# Shaping a minibinder against the loops of an Acinetobacter DUF3060 protein

A lone tyrosine stands among proline-rich loops on the target, a DUF3060 domain-containing protein from Acinetobacter. A 92-residue minibinder meets these loops with its second and third helices. All structures and binding outcomes described here are computed, not measured.

Target sequence: MKKIFSILCLLTATTLQVHAGTEISRTEIIISSPDTVASYDCAGRTVNIPAPDSRITLKGSCPVITVAGPNTIVYAEAVNKINIYGPDAKVYYQKSTHPSRPVMINAIGPGSAAIKR

Starting binder, the initial working design: SRLREQLEIAKGLLDELKERKEREENPEIRRIYERGIDSYERTYERYKERVVEREGEVELEGVDLENLEGFLIRIFIKALLSFRSYVERLAQ

In silico complex, binder last:
């Protein structure tokens, strides 16, 4: 039952939805609710996370990830560019979406880091 | 200074969120306000400390404070605006 509803939410990704603090459009995923623990398939979208204190798993191709939320931790599969502005925010990533290009990292927030694992 | 003006904008947004929380009748939505305000207020205090610290550094050594701290505070203001918009939509 719950997985059927999750699949339905993905099928509506072509329209803007305000649901549980996450907005998904054709080009962007915006995660705004504090204390979000959730997983999303980026499907080539830009991901913007102003949400604080969150634990976010991002699957698939996530070309740009921006974390403005303080103390938010992101686990990402494939990335091109990572911007971390939230204090104590972290992004763990596995690989680049472009095998011949290194991941671009702007970990500017105090205590922030992007870590390949 | 411009940094202090930006901090005042961020503080004003936090104060508005606190007012909206006090008027919010739905306890589930009020709890969301409380969680967000608590987290963002800690971040505001951290940036306020950094601005005071960096202004002391500028007085002693000509450090360019506006490029980095100004950018981070502007992003923080955008995060506050995003949170306000999110909770407004929930409260409708």

## 1. L72D/I75A

L72D/I75A is flagged for a predicted loss of affinity. In helix 3, Leu72 and Ile75 both rest against target Tyr85, with Leu72 also reaching target Ile108. The variant cannot be placed reliably; adding charge and removing bulk may both weaken this hydrophobic patch.

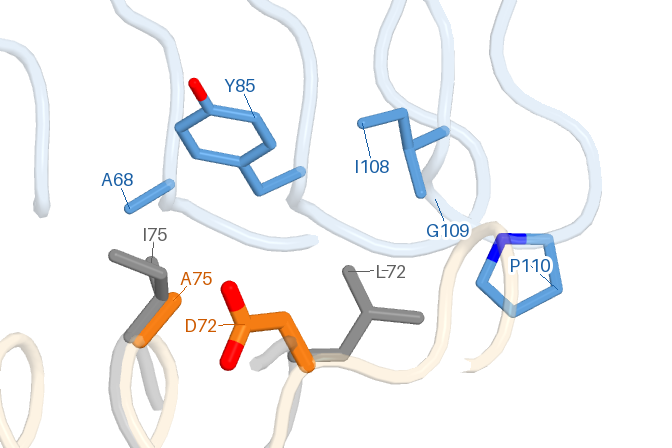
L72D/I75A overlaid on the earlier pose near target Tyr85 and Ile108, with old side chains gray, new ones orange and target residues blue. Only one of the repeated predictions is pictured each time, with dashes for its possible hydrogen bonds; the text follows the consensus of the predictions, so the two can differ.

## 2. S39I

Predicted affinity after S39I is essentially unchanged. In helix 2, Ser39 touches target Pro52 and hydrogen-bonds to target Asp53, whereas isoleucine packs against both. The added packing may offset losing that bond, binder Arg42's salt bridge and binder Arg46's contact with target Pro110. The working design keeps serine.

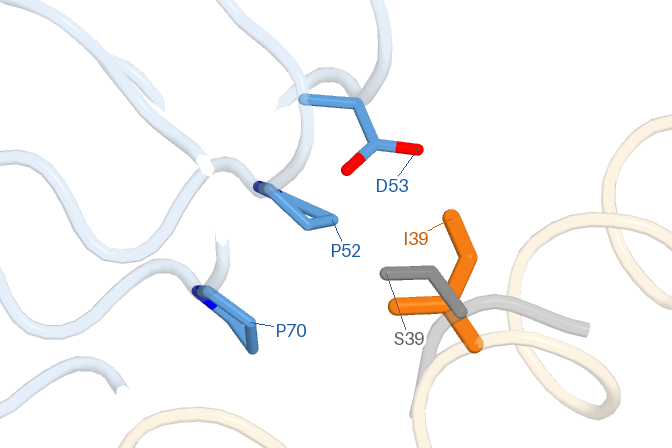
S39I beside target Pro52, Asp53 and Pro70.

## 3. Y40L/Y86V

Swapped into the working design, Y40L/Y86V impairs modelled binding. Binder Tyr40 hydrogen-bonds to the target's Pro50 backbone and lies against its Pro52. Binder Tyr86 covers target Gly21, Ser32 and Ser33, hydrogen-bonding to the last. Smaller aliphatic side chains cannot supply those bonds, which may explain why no dependable pose emerges.

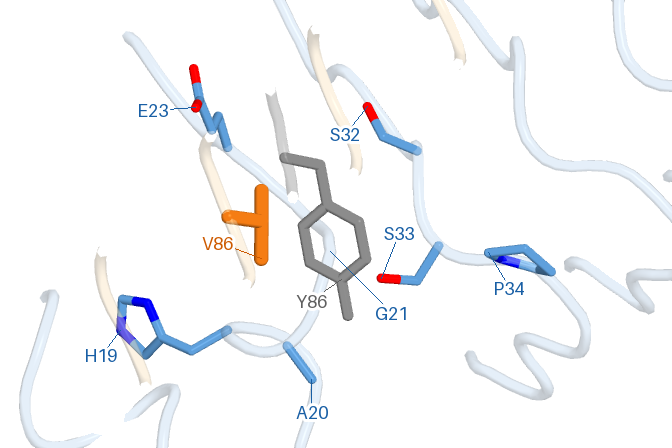
Y86V near target Gly21, Ser32 and Ser33.

## 4. T43I/Y47L

T43I/Y47L produces a large loss in predicted binding. Both original helix 2 residues lean on target Pro87, and the variant's placement is uncertain. Since the replacements are hydrophobic, shape or polarity may matter here, although the two effects cannot be separated.

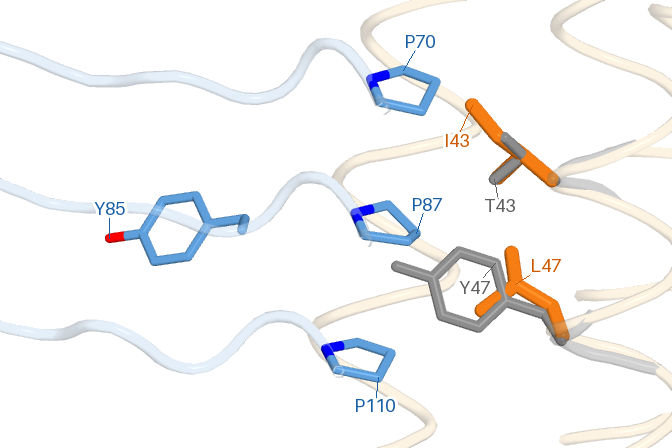
T43I/Y47L overlaid on the earlier pose around target Pro87.

## 5. R46V

R46V leaves a weaker predicted binder. Binder Arg46 runs across target Pro87 and Pro110 and forms a salt bridge with target Asp88. Valine has neither the reach nor the charge, a plausible reason why the variant finds no clear position.

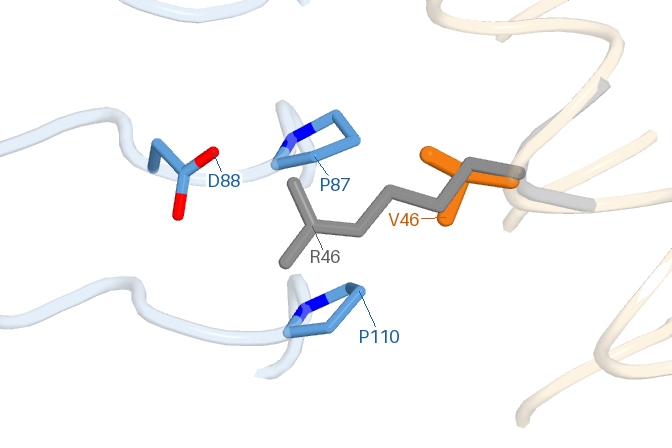
R46V overlaid on the earlier pose beside target Pro87, Asp88 and Pro110.

## 6. L72E

For L72E, the computed verdict is a severely impaired binder. No trustworthy pose remains, but a carboxylate is probably costly to bury where leucine meets target Tyr85 and Ile108. This trial shows that changing position 72 alone can disrupt the modelled interface.

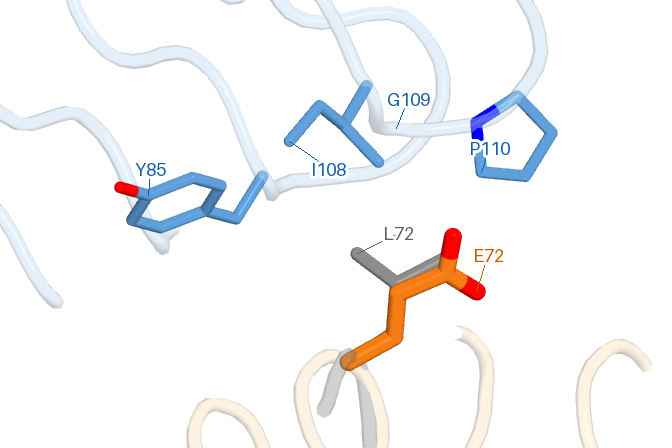
L72E overlaid on the earlier pose near target Tyr85 and Ile108.

## 7. Y47R

Y47R registers as a predicted affinity loss. Binder Tyr47 contacts target Pro87, and aromatic faces generally pair well with proline rings. Flexible, charged arginine may imitate that surface poorly, though its own contacts remain unresolved.

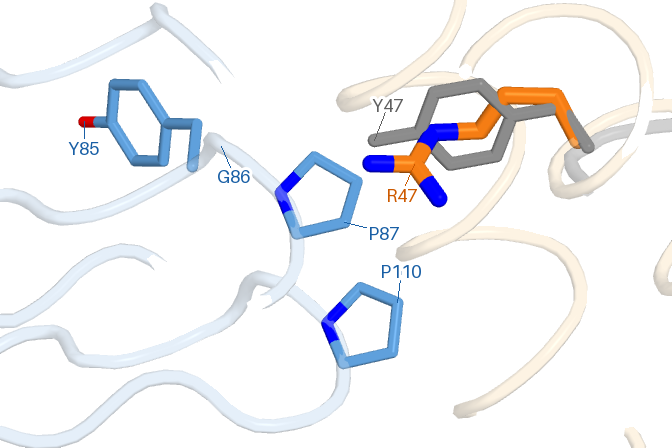
Y47R overlaid on the earlier pose near target Pro87 and Pro110.

## 8. Y40N

Expected affinity after Y40N is sharply reduced, and the binder's orientation becomes uncertain. Asparagine can form hydrogen bonds, but it is probably too short to reach the target's Pro50 backbone while covering its Pro52, as tyrosine does.

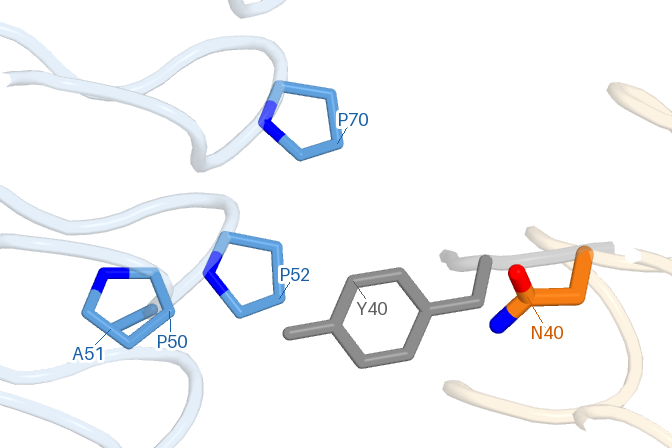
Y40N overlaid on the earlier pose beside target Pro50 and Pro52.

## 9. I75L/Y86F

Placed in the working design, I75L/Y86F greatly impairs predicted binding. Leucine shifts the branch point of the side chain facing target Tyr85, while phenylalanine lacks the hydroxyl available to bond with target Ser33. Either conservative substitution, or both, could account for the poorly defined complex.

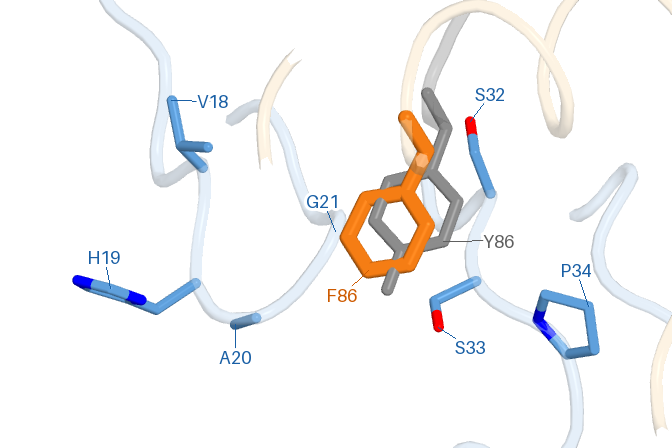
Y86F near target Gly21, Ser32 and Ser33.

## 10. R89E

R89E produces no appreciable change in computed binding. The salt bridge from Arg89 in helix 3 to target Glu23 disappears, glutamate finds no lasting partner, and binder Arg46 loses contact with target Pro110. The bridge appears dispensable, perhaps because it is peripheral. The substitution is not retained.

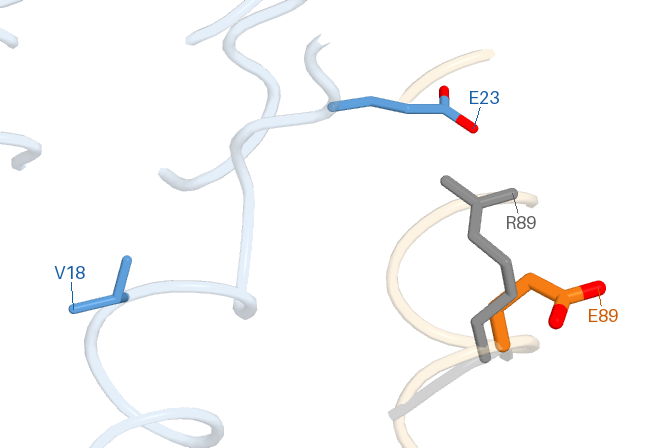
R89E near target Val18 and Glu23.

## 11. L72S

L72S makes the design a weaker binder in the prediction, without a settled pose. Small, polar serine probably cannot replace leucine's packing against target Tyr85 and Ile108. Charge therefore seems not to be the only liability at this position.

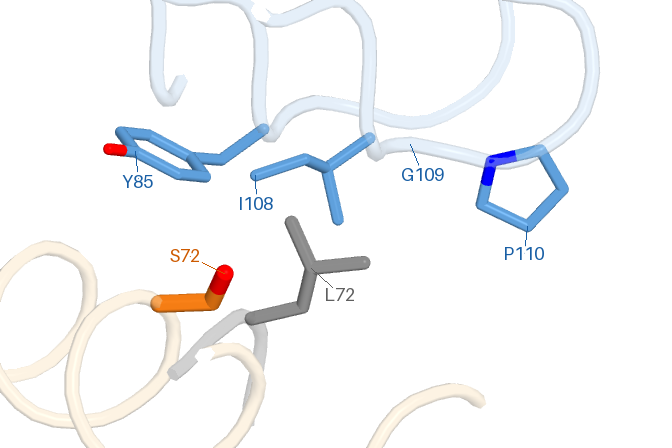
L72S near target Tyr85 and Ile108.

## 12. Y40R/S82A

The modelled verdict on Y40R/S82A is a greatly impaired binder, with no reliable placement. Binder Ser82 only grazes target Ser32 and Pro50, so losing the Tyr40 ring from target Pro52 is the likelier cause. That reading agrees with trial 8, although S82A may contribute.

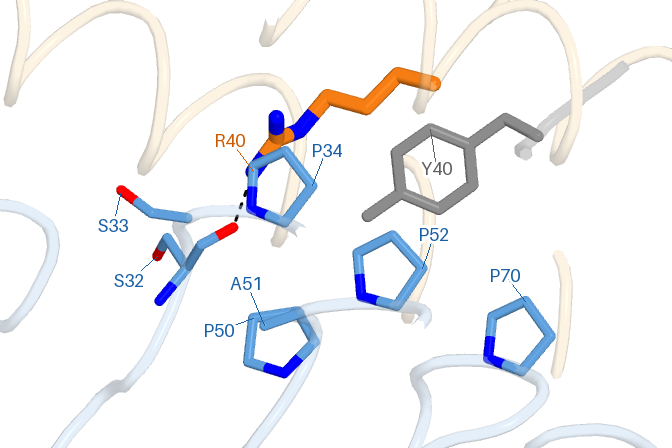
Y40R near target Pro50, Pro52 and Pro70.

## 13. R42K

R42K is flagged for a predicted affinity gain and enters the working design. Arg42 in helix 2 forms a salt bridge with target Asp53, whereas lysine makes no persistent target contact. Binder Tyr47 also loses its packing against target Pro87. The contacts do not explain this improvement.

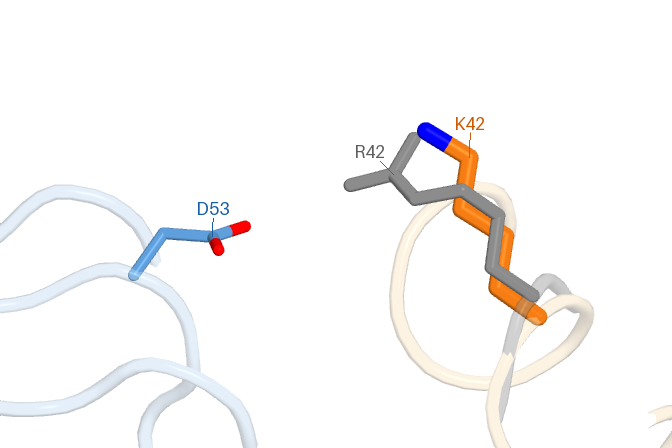
R42K beside target Asp53.

## 14. E61S/L72W

Predicted affinity after E61S/L72W is greatly reduced. Glu61 in helix 2 has no stable target partner, while binder Leu72 sits against target Tyr85 and Ile108. Bulky tryptophan may be hard to accommodate in this sequence, but the pose is uncertain and an indirect effect of E61S is possible.

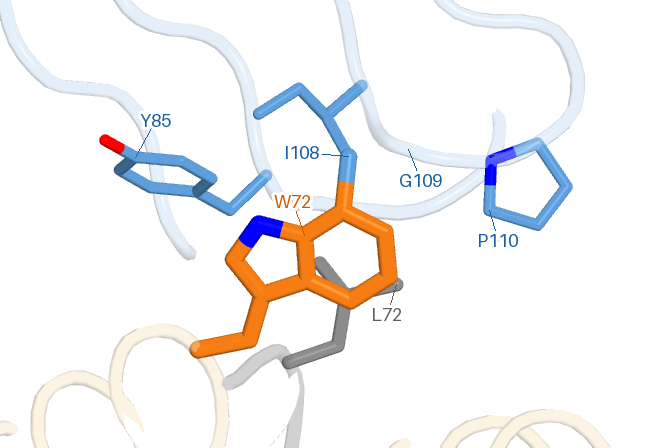
L72W, from E61S/L72W, near target Tyr85 and Ile108.

## 15. R54E/L72W

Swapped into the working design, R54E/L72W strongly impairs modelled binding. Arg54 in helix 2 likewise lacks a regular target contact, and again no clear arrangement emerges. The shared replacement of Leu72 is a plausible cause, though the charge reversal could also disturb the binder itself.

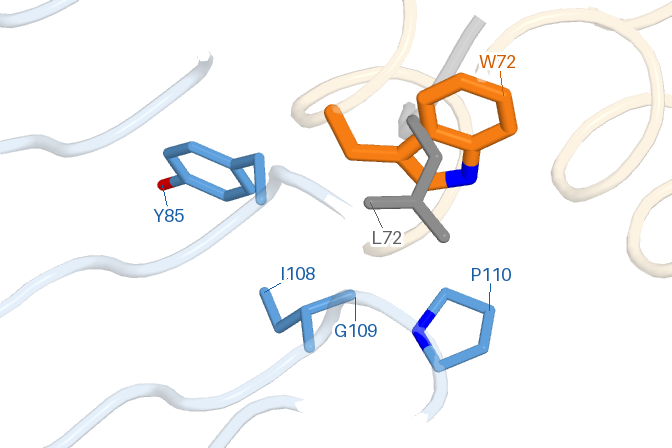
L72W, from R54E/L72W, near target Tyr85 and Ile108.

## 16. L72W/A79Q

L72W/A79Q produces a large gain in predicted binding, and both substitutions join R42K in the working design. Binder Trp72 exchanges leucine's contacts for a hydrogen bond to the target's Ile108 backbone and packing against its Pro110. Further along helix 3, Ala79 only brushes target Pro50 and Ala68, whereas the longer Gln79 packs against both and hydrogen-bonds to the Pro50 backbone.

Nearby, binder Phe71 gains contact with target Ile108. Binder Tyr40 gives up its bond to target Pro50, and binder Thr43 and Arg46 leave target Pro87.

Loops often expose backbone groups that an indole or amide can satisfy. Given trials 14 and 15, glutamine may seat the helix so that tryptophan fits. Neither substitution is tested alone, however, so the credit belongs to the pair.

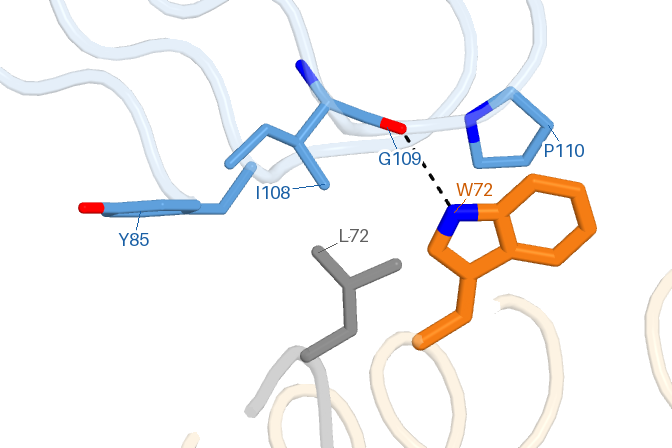
L72W, from L72W/A79Q, near target Tyr85, Ile108 and Pro110.

## 17. R35N/L68W

R35N/L68W leaves a much weaker predicted binder, whose position is unresolved. Arg35 in helix 2 lies against target Pro34 and Asp35 and forms a salt bridge with the latter, which neutral asparagine cannot do. Leu68 in helix 3 only skims target Ile108, where tryptophan might crowd the interface. Either substitution could be responsible.

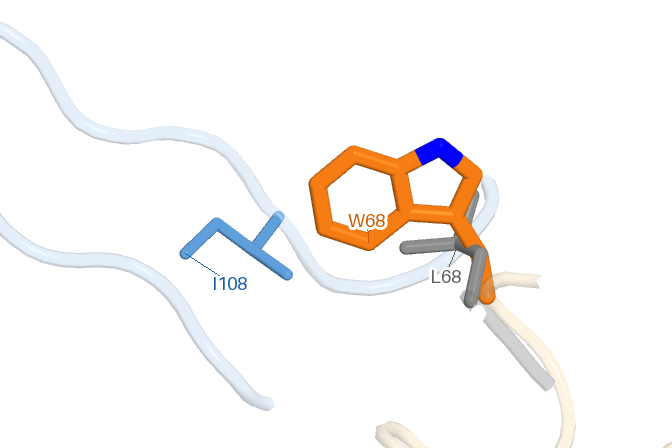
L68W overlaid on the earlier pose beside target Ile108.

## The resulting design and what the target favors

The best design is the one from trial 16, carrying R42K/L72W/A79Q. It is predicted to bind far better than the starting binder, through a confidently modelled interface.

Final sequence: SRLREQLEIAKGLLDELKERKEREENPEIRRIYERGIDSYEKTYERYKERVVEREGEVELEGVDLENLEGFWIRIFIKQLLSFRSYVERLAQ

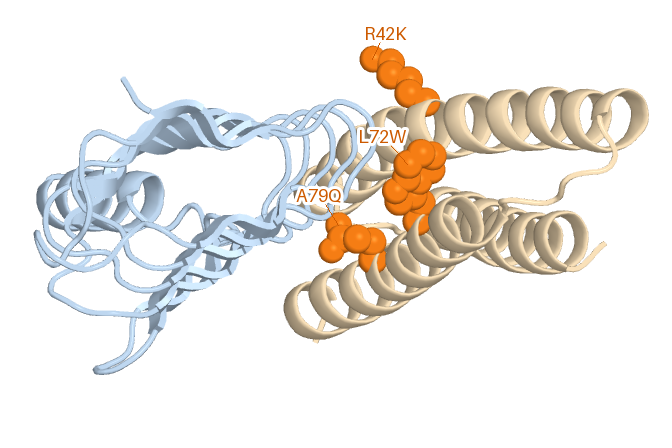
The final complex, with the target pale blue, the binder pale orange and the R42K/L72W/A79Q side chains as orange spheres.

The predictions favor a binder that covers the target's rings while hydrogen-bonding to its loop backbones. On helix 3, this means hydrophobic Phe71 and Ile75 against target Tyr85, with Trp72 and Gln79 together reaching the backbones of target Ile108 and Pro50. The binder's aromatic Phe83 and Tyr86 cover the target's Ser32 to Pro34 stretch.

On helix 2, they favor aromatic Tyr40 against target Pro52 and Pro70, and Tyr47, which in the final model meets target Pro87 and Pro110. Long, positive side chains at binder positions 35 and 46 pair with target Asp35 and Asp88. Lysine is preferred to arginine at 42, while 39 tolerates isoleucine and 89 glutamate, so not every polar contact needs preserving.

The predictions disfavor acidic or small polar residues at binder position 72, nonaromatic replacements at 40 and 47, and a short, uncharged side chain at 46. They also warn against altering 75 and 86 together, even conservatively, and against R35N/L68W. Among the combinations tried, they favor Trp72 only alongside Gln79.